Designing a minibinder against CheW

An isoleucine sat on an exposed strand of the target, offering its backbone to a strand of the binder. That target was CheW, a chemotaxis protein from Hyphomicrobiales, and the binder was an 87-residue miniprotein. All structures and binding outcomes were computed with a model, not measured.

Target sequence: MSSMSAAVQMVSDVPTAGEESYFTVFAGGEAFGLSVLQAQTIFRITSVTPIPLGPADIVGLVNLRGKIVTAVSLRRRLGIPMDDVQNALAIGIEHKGENFALIVDEVGDVLTLDASMKVQIPAHFDPARSRLMTGLYKVGNLLIPALNIGALFDFTN

Starting binder: NLEKEAKKLLKELFEIIIKIGKYLEKHGKTFTFEKKLPPKSEKDLEKQIKFLKEAIRKLEELLEKYKNKKDDDDDDNEVYFKVKPPQ

Modelled complex:
């Protein structure tokens, strides 16, 4: 058992599981993790074309070097008041074959997150916000929610 | 081992992208980054590692170019960089 346990432990301890790189984005002074694999572009928005009768969280359409992408505000998804979108920082993400721009306040540092950092979401967390995260990670003294891009860009029930 | 190296390089790529973006915006320019990763069918980690190393090298050259710029030789307020698969 001990030699088989050691061999199984070596295989199960291979750092190929759960470890992934994120970078932080900010909204309303709160930090969130976004996977580096999901981010395709980082750019400044120059103009926005509003979508009449669209969901409130969709700011409008933006032109990214000839591509038209749907701009979604992280602040609005979180229920935080939003400033002017002129020159706003955005992260380009492809989801289900569609291109989206996630408007954020700021980009921060790159982090490595793994399963050992994952903590249970507290029972008092707003369920609407919990739905927008894939997990909550303790990084030093900070709690970093990892964003659920599917939930962020899903405007249906 | 190769998977570990590829993950490390992807992290380094984003570190330099963010560093360049902050540097350029501090100096009055906007930075637009776009990455085009190899197709999902590309499973060769050695090719992915080569791609990431070349992208990082080019980004380091880009940063050095703008740090050494003494004159207003370029009136364009936007700096664009696209990470492409190696040839």
């Amino acid at each position: 058992m001990s030699s088989m346990s050691a061999a199984v432990q070596m295989v199960s301890d291979v750092p190929t599981a759960g470890e992934e790189s994120y970078f932080t984005v900010f909204a309303g002074g709160e930090a969130f993790g976004l996977s580096v694999l999901q981010a395709q572009t980082i750019f400044r928005i120059t103009s926005v074309t509003p979508i009449p009768l669209g969901p409130a969280d969709i700011v409008g359409l933006v032109n990214l070097r000839g591509k038209i992408v749907t701009a979604v505000s992280l602040r609005r998804r979180l229920g935080i008041p939003m400033d002017d979108v002129q020159n706003a920082l955005a992260i380009g993400i492809e989801h289900k074959g569609e291109n989206f721009a996630l408007i954020v306040d700021e980009v921060g540092d790159v982090l490595t997150l793994d399963a050992s950092m994952k903590v249970q979401i507290p029972a008092h967390f707003d369920p609407a916000r919990s739905r927008l995260m894939t997990g909550l990670y303790k990084v030093g003294n900070l709690l970093i929610p990892a964003l659920n891009i599917g939930a962020l860009f899903d405007f249906t029930n | 081992n190769l998977e570990k190296e590829a993950k490390k390089l992807l992290k380094e790529l984003f570190e330099i992208i963010i560093k360049i973006g902050k540097y350029l915006e501090k100096h009055g320019k906007t930075f637009t980054f776009e990455k085009k990763l190899p197709p999902k069918s590309e499973k060769d980690l050695e090719k992915q590692i080569k791609f990431l190393k070349e992208a990082i090298r080019k980004l380091e050259e880009l940063l050095e170019k703008y740090k050494n710029k003494k004159d207003d030789d370029d009136d364009d307020n936007e700096v664009y960089f696209k990470v492409k698969p190696p040839q």

The binder's first strand paired with target Gln40 and Ile42, while its first helix lay across target Phe23, Val36, Val107 and Val110. The starting design served as the initial running best.

The first mutant changed binder lysine 4 to tryptophan and glutamate 34 to glutamine. Lys4 had no stable contact; Glu34 touched target Thr41 and formed a salt bridge with Lys67. This variant looked like neither a better nor a worse predicted binder, and was not kept. Trp4 found no partner and Gln34 only grazed the target, suggesting that the bridge was dispensable.

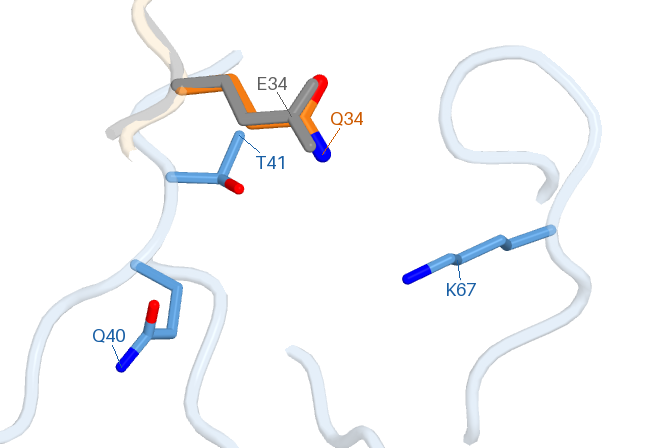
Glutamate 34 to glutamine near target Gln40, Thr41 and Lys67, with the old side chain gray, the new one orange and the target blue. These views use one predicted model apiece and draw its polar contacts as dashes; the description keeps to bonds found in a majority of the models.

Next came leucine 10 to valine, where the helix rested on target Val36 and Leu37. The change decreased predicted affinity. Valine hardly reached either residue, probably being too short for this hydrophobic patch.

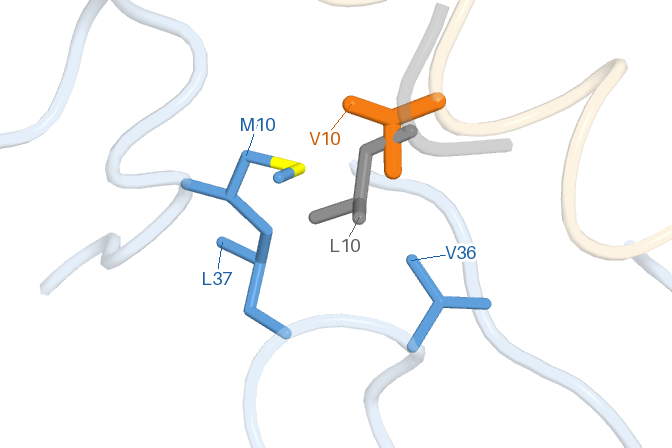
Leucine 10 to valine beside target Met10, Val36 and Leu37.

Another mutant paired lysine 11 to arginine with glutamate 25 to serine. Lys11 touched target Ser21 and Val110 and hydrogen-bonded to Thr112; Glu25 formed a salt bridge with Arg44. Modelled binding deteriorated. The pose shifted, Arg11 lost Ser21, and Ser25 only brushed Arg44, so either edit could have been responsible.

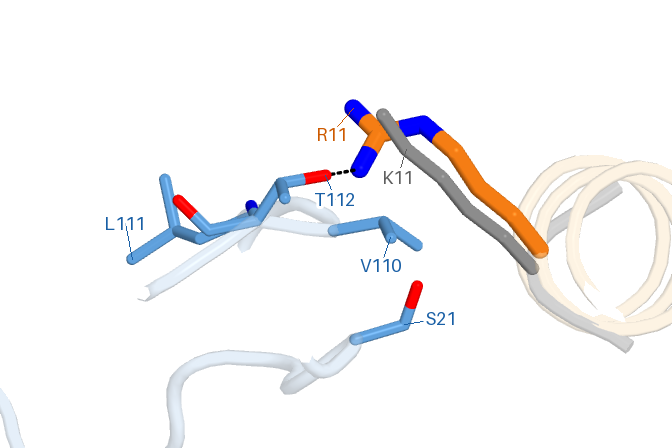
Lysine 11 to arginine with target Ser21, Val110, Leu111 and Thr112.

Glycine 21 to valine came with lysine 35 to isoleucine. Gly21 had no steady contact, while Lys35 hydrogen-bonded to the backbones of target Val36, Ala39 and Gln40. With these edits, the binder was predicted to bind better, and became the running best. Both new side chains packed against target Ile42, and position 35 kept its backbone bond to Gln40. Burying Ile42 between helix and strand plausibly helped, though neither edit was tested alone.

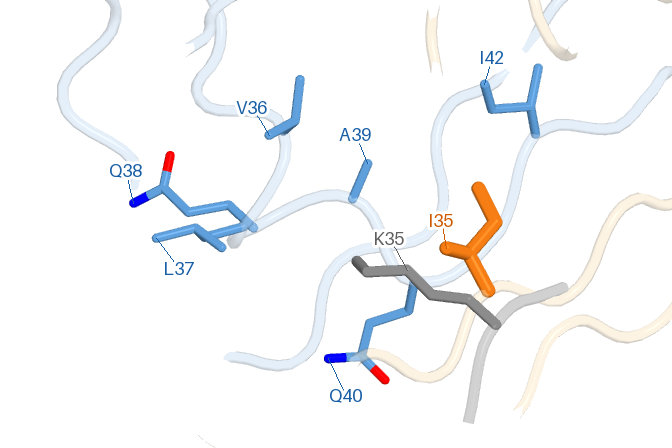
Lysine 35 to isoleucine near target Val36, Leu37, Gln40 and Ile42.

The following mutant changed leucine 24 to aspartate and isoleucine 35 to threonine. Leu24 grazed target Arg44; Ile35 held Gln40 and Ile42. After these edits, predicted affinity was far lower. Asp24 gained a salt bridge with Arg44, but Thr35 lost both the backbone bond and the packing, which the new charge pair apparently could not replace.

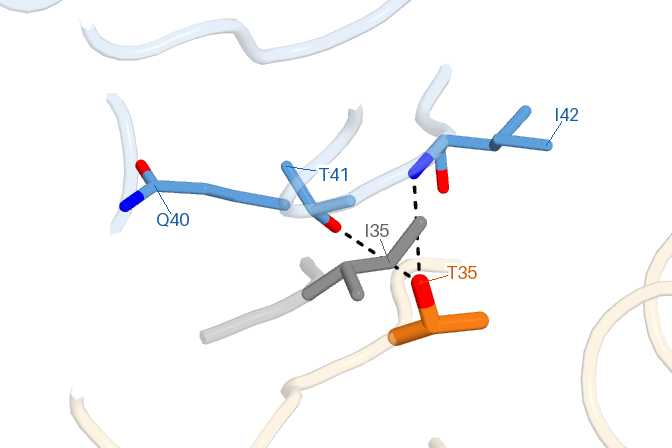
Isoleucine 35 to threonine near target Gln40, Thr41 and Ile42, with the old binder laid onto the new pose.

Then glutamate 15 to alanine joined glutamate 34 to lysine. Glu15 lay against target Val110, and Glu34 by now only skimmed Gln40 and Thr41. This variant looked like a far worse binder in the model. Ala15 nearly lost Val110, Lys34 touched Thr41, and binder Lys22 lost a hydrogen bond to target Gly108. Reduced packing or added positive charge near target Arg65 and Lys67 might have been the cause.

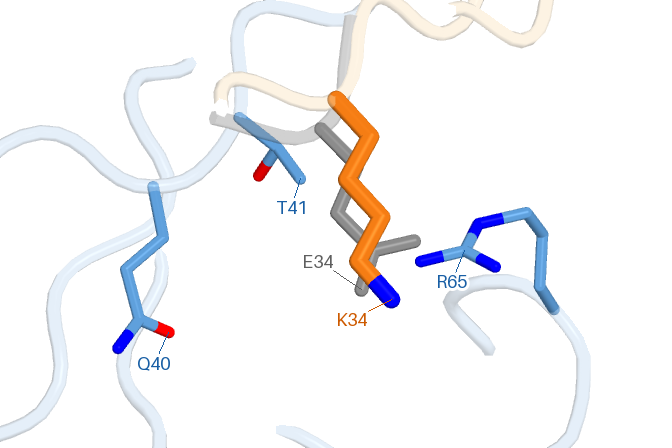
Glutamate 34 to lysine with target Gln40, Thr41 and Arg65.

Lysine 22 to glutamine was combined with threonine 32 to tryptophan. Lys22 touched target Val107 and Gly108 and formed a salt bridge with Asp109; Thr32 rested on Phe43 and Arg65. The changes decreased computed affinity. Trp32 also reached Thr41 and Leu64, but Gln22 made only a hydrogen bond to the Val107 backbone. The lysine may have been missed, or the tryptophan may have been too bulky.

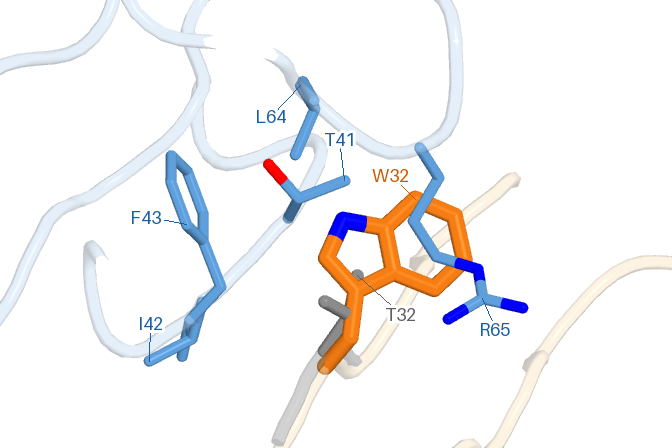
Threonine 32 to tryptophan among target Thr41, Phe43, Leu64 and Arg65.

Glutamate 25 to methionine was tried alone. In the running best, this glutamate leaned on target Leu89 and no longer bridged to Arg44. Predicted binding improved, and the mutant became the running best. Met25 packed against both Leu89 and Arg44. A flexible, nonpolar chain probably suited the leucine and the arginine's hydrocarbon stem better than a carboxylate did.

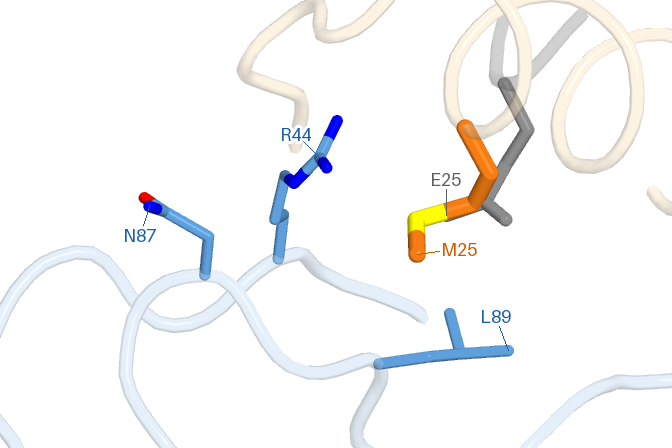
Glutamate 25 to methionine beside target Arg44, Asn87 and Leu89.

Threonine 32 to valine came with lysine 40 to isoleucine. Thr32 touched target Phe43 and Arg65, while binder Lys40 sat in a loop without lasting contacts. With this pair, the binder was expected to bind about as well as before, and neither edit was kept. Val32 added target Leu64 and Ile40 found no partner, suggesting that the threonine's hydroxyl mattered little.

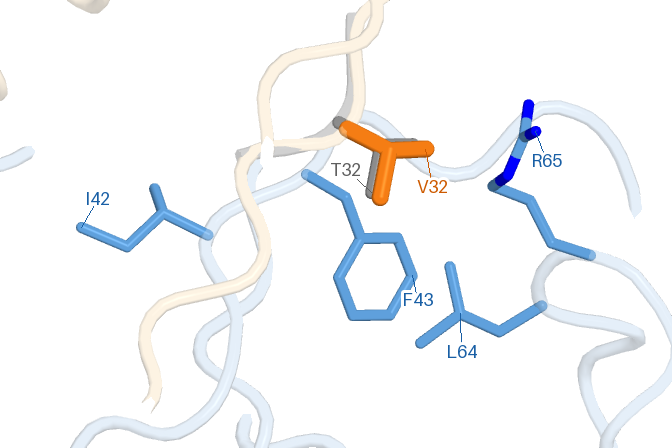
Threonine 32 to valine with target Phe43, Leu64 and Arg65.

Next was phenylalanine 33 to tyrosine, at the strand position whose backbone bonded to target Ile42. After this edit, predicted affinity was lower. The bond survived, but the pose shifted and binder Glu78 lost its salt bridge with target Arg65. Perhaps the added hydroxyl disturbed how the strand sat.

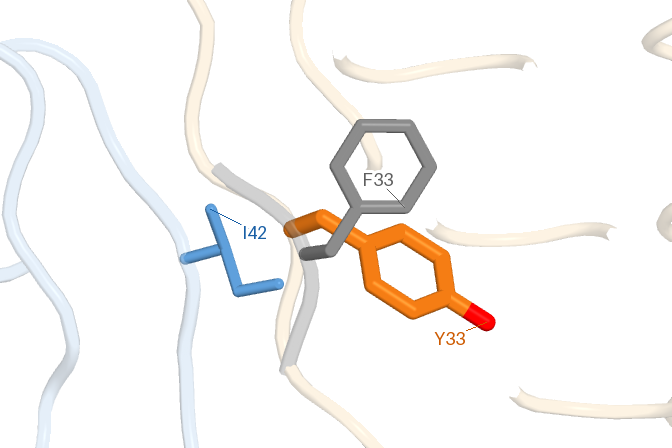
Phenylalanine 33 to tyrosine beside target Ile42.

Another mutant changed valine 21 to arginine and lysine 29 to tyrosine. Val21 covered target Ile42, and the backbone of Lys29 bonded to Arg44. This variant looked like a far worse predicted binder. Arg21 left Ile42 for Leu89, Val107 and a salt bridge with Glu106, while Tyr29 lost contact. Binder Ile18 and Lys22 also slipped off Val107, so a long, charged residue may have disrupted the helix's hydrophobic seat.

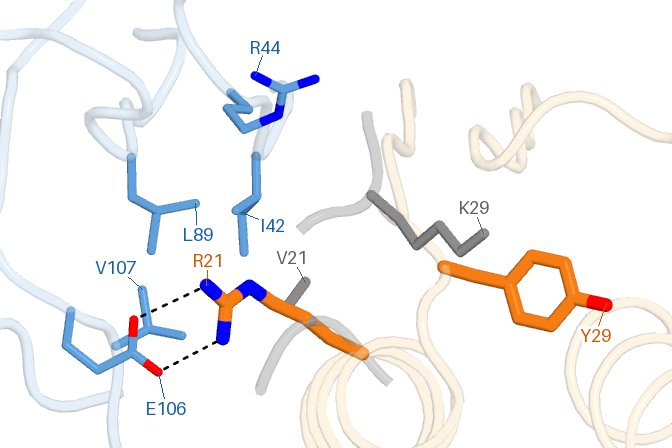
Valine 21 to arginine and lysine 29 to tyrosine with target Ile42, Arg44, Leu89, Glu106 and Val107.

Valine 21 to glycine then accompanied isoleucine 35 to glutamate. Both old side chains packed against target Ile42. The changes sharply decreased predicted affinity. The model could not place the binder reliably, leaving no contacts to interpret. The starting design had tolerated Gly21, which cast suspicion on the negative charge at 35 without proving it responsible.

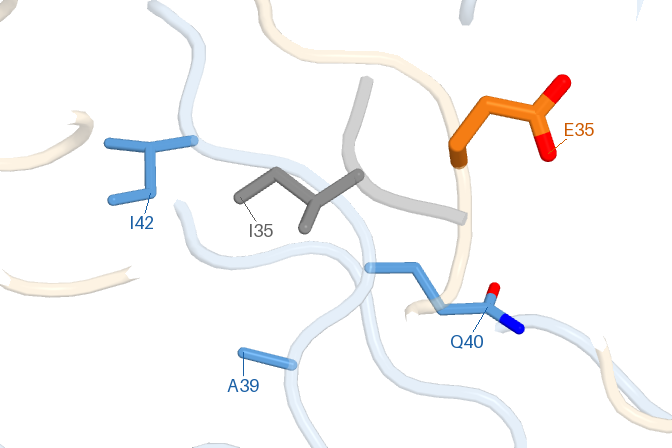
Isoleucine 35 to glutamate near target Ala39, Gln40 and Ile42.

Glutamate 42 to aspartate and glutamine 87 to isoleucine altered binder loop residues with no persistent target contact. Computed binding held steady, and the running best stayed. Neither replacement engaged the target, which probably explained the indifference.

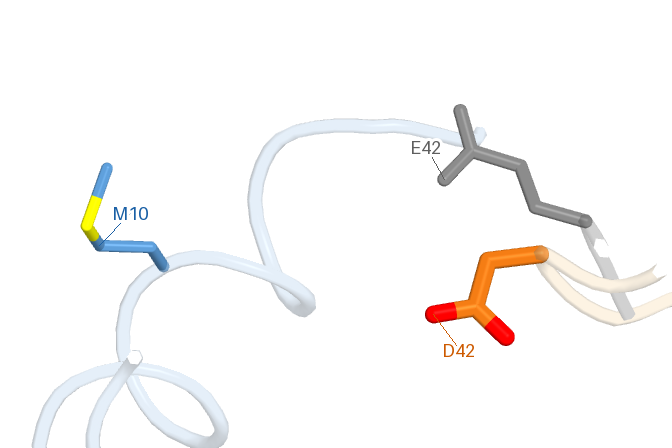
Binder glutamate 42 to aspartate, with target Met10.

Phenylalanine 14 to isoleucine was paired with phenylalanine 33 to tyrosine. Phe14 nestled among target Phe23, Val36 and Ala39, and Phe33 bonded to the Ile42 backbone. With these edits, the binder was predicted to bind far worse. No dependable pose emerged. Tyr33 alone had done less damage, so losing the ring at 14 probably added to the harm.

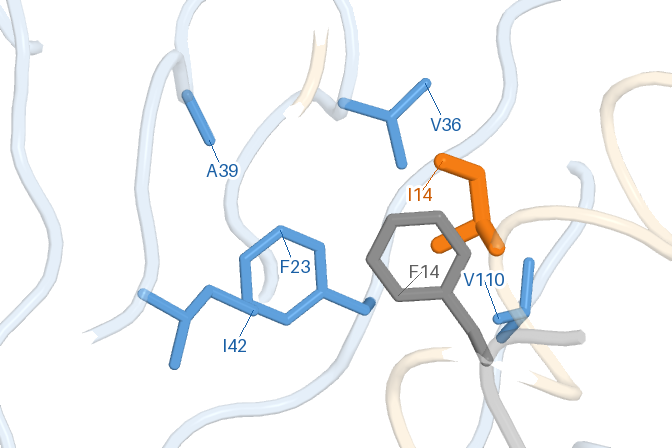
Phenylalanine 14 to isoleucine among target Phe23, Val36, Ala39, Ile42 and Val110.

Phenylalanine 33 to asparagine again altered the backbone partner of target Ile42. After this edit, modelled affinity was far lower. Asn33 lost contact and the pose moved, with binder Phe81 and Val83 pairing with the target strand instead. Asparagine is polar and a poor strand former, and may have destabilized the original pairing.

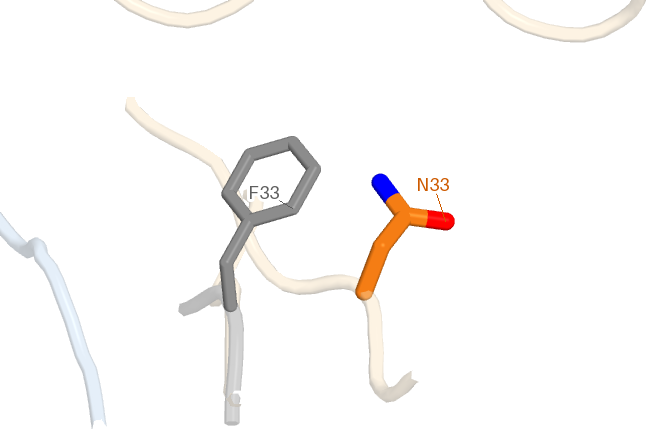
Phenylalanine 33 to asparagine, with the old binder laid onto the new pose and no target residue close enough to draw.

Phenylalanine 33 to isoleucine came with lysine 40 to isoleucine. Phe33 held the Ile42 backbone, and Lys40 had no steady partner. This variant looked like a better predicted binder and became the running best. Ile33 kept the bond, Ile40 remained out of contact, and binder Phe14 gained target Val110. Isoleucine's preference for strands may have helped at 33, though the contacts did not settle which edit mattered.

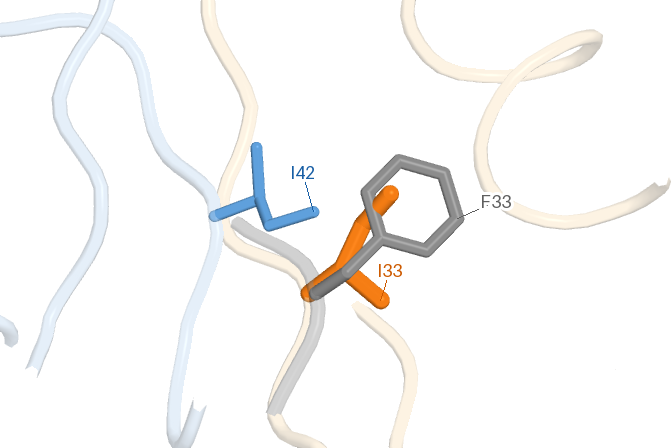
Phenylalanine 33 to isoleucine beside target Ile42.

That mutant was the overall best, with a confidently modelled interface and far better predicted binding than the start. It carried Val21, Met25, Ile33, Ile35 and Ile40.

Final binder: NLEKEAKKLLKELFEIIIKIVKYLMKHGKTFTIEIKLPPISEKDLEKQIKFLKEAIRKLEELLEKYKNKKDDDDDDNEVYFKVKPPQ

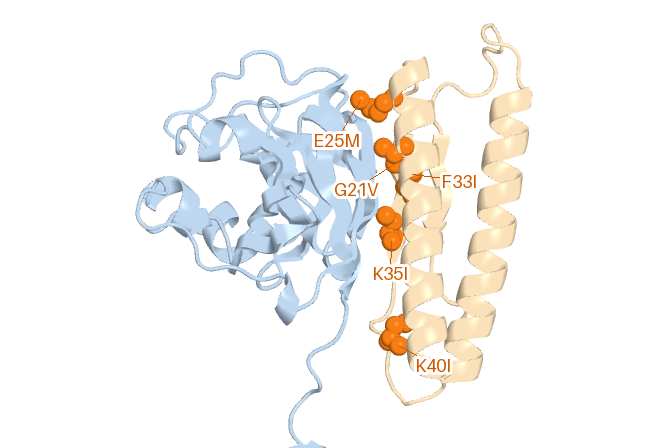
The final complex, with the target pale blue, the binder pale orange and side chains that differ from the start as orange spheres.

The predictions favored a binder strand paired through positions 31, 33 and 35 with the backbones of target Arg44, Ile42 and Gln40, and hydrophobic side chains around Ile42. That meant valine at 21, isoleucine at 35, and a nonpolar strand former at 33. Along the helix, they favored Leu10's reach toward target Val36, an aromatic Phe14 and aliphatic Ile18 against Phe23, and Met25 across Arg44 and Leu89.

They disfavored a shorter side chain at 10 and tyrosine or asparagine at 33. Less certainly, because the edits came in pairs, they argued against arginine at 21, threonine or glutamate at 35, lysine at 34, and replacing Lys11, Glu15 or Lys22. New salt bridges did not rescue mutants that lost packing on target Ile42.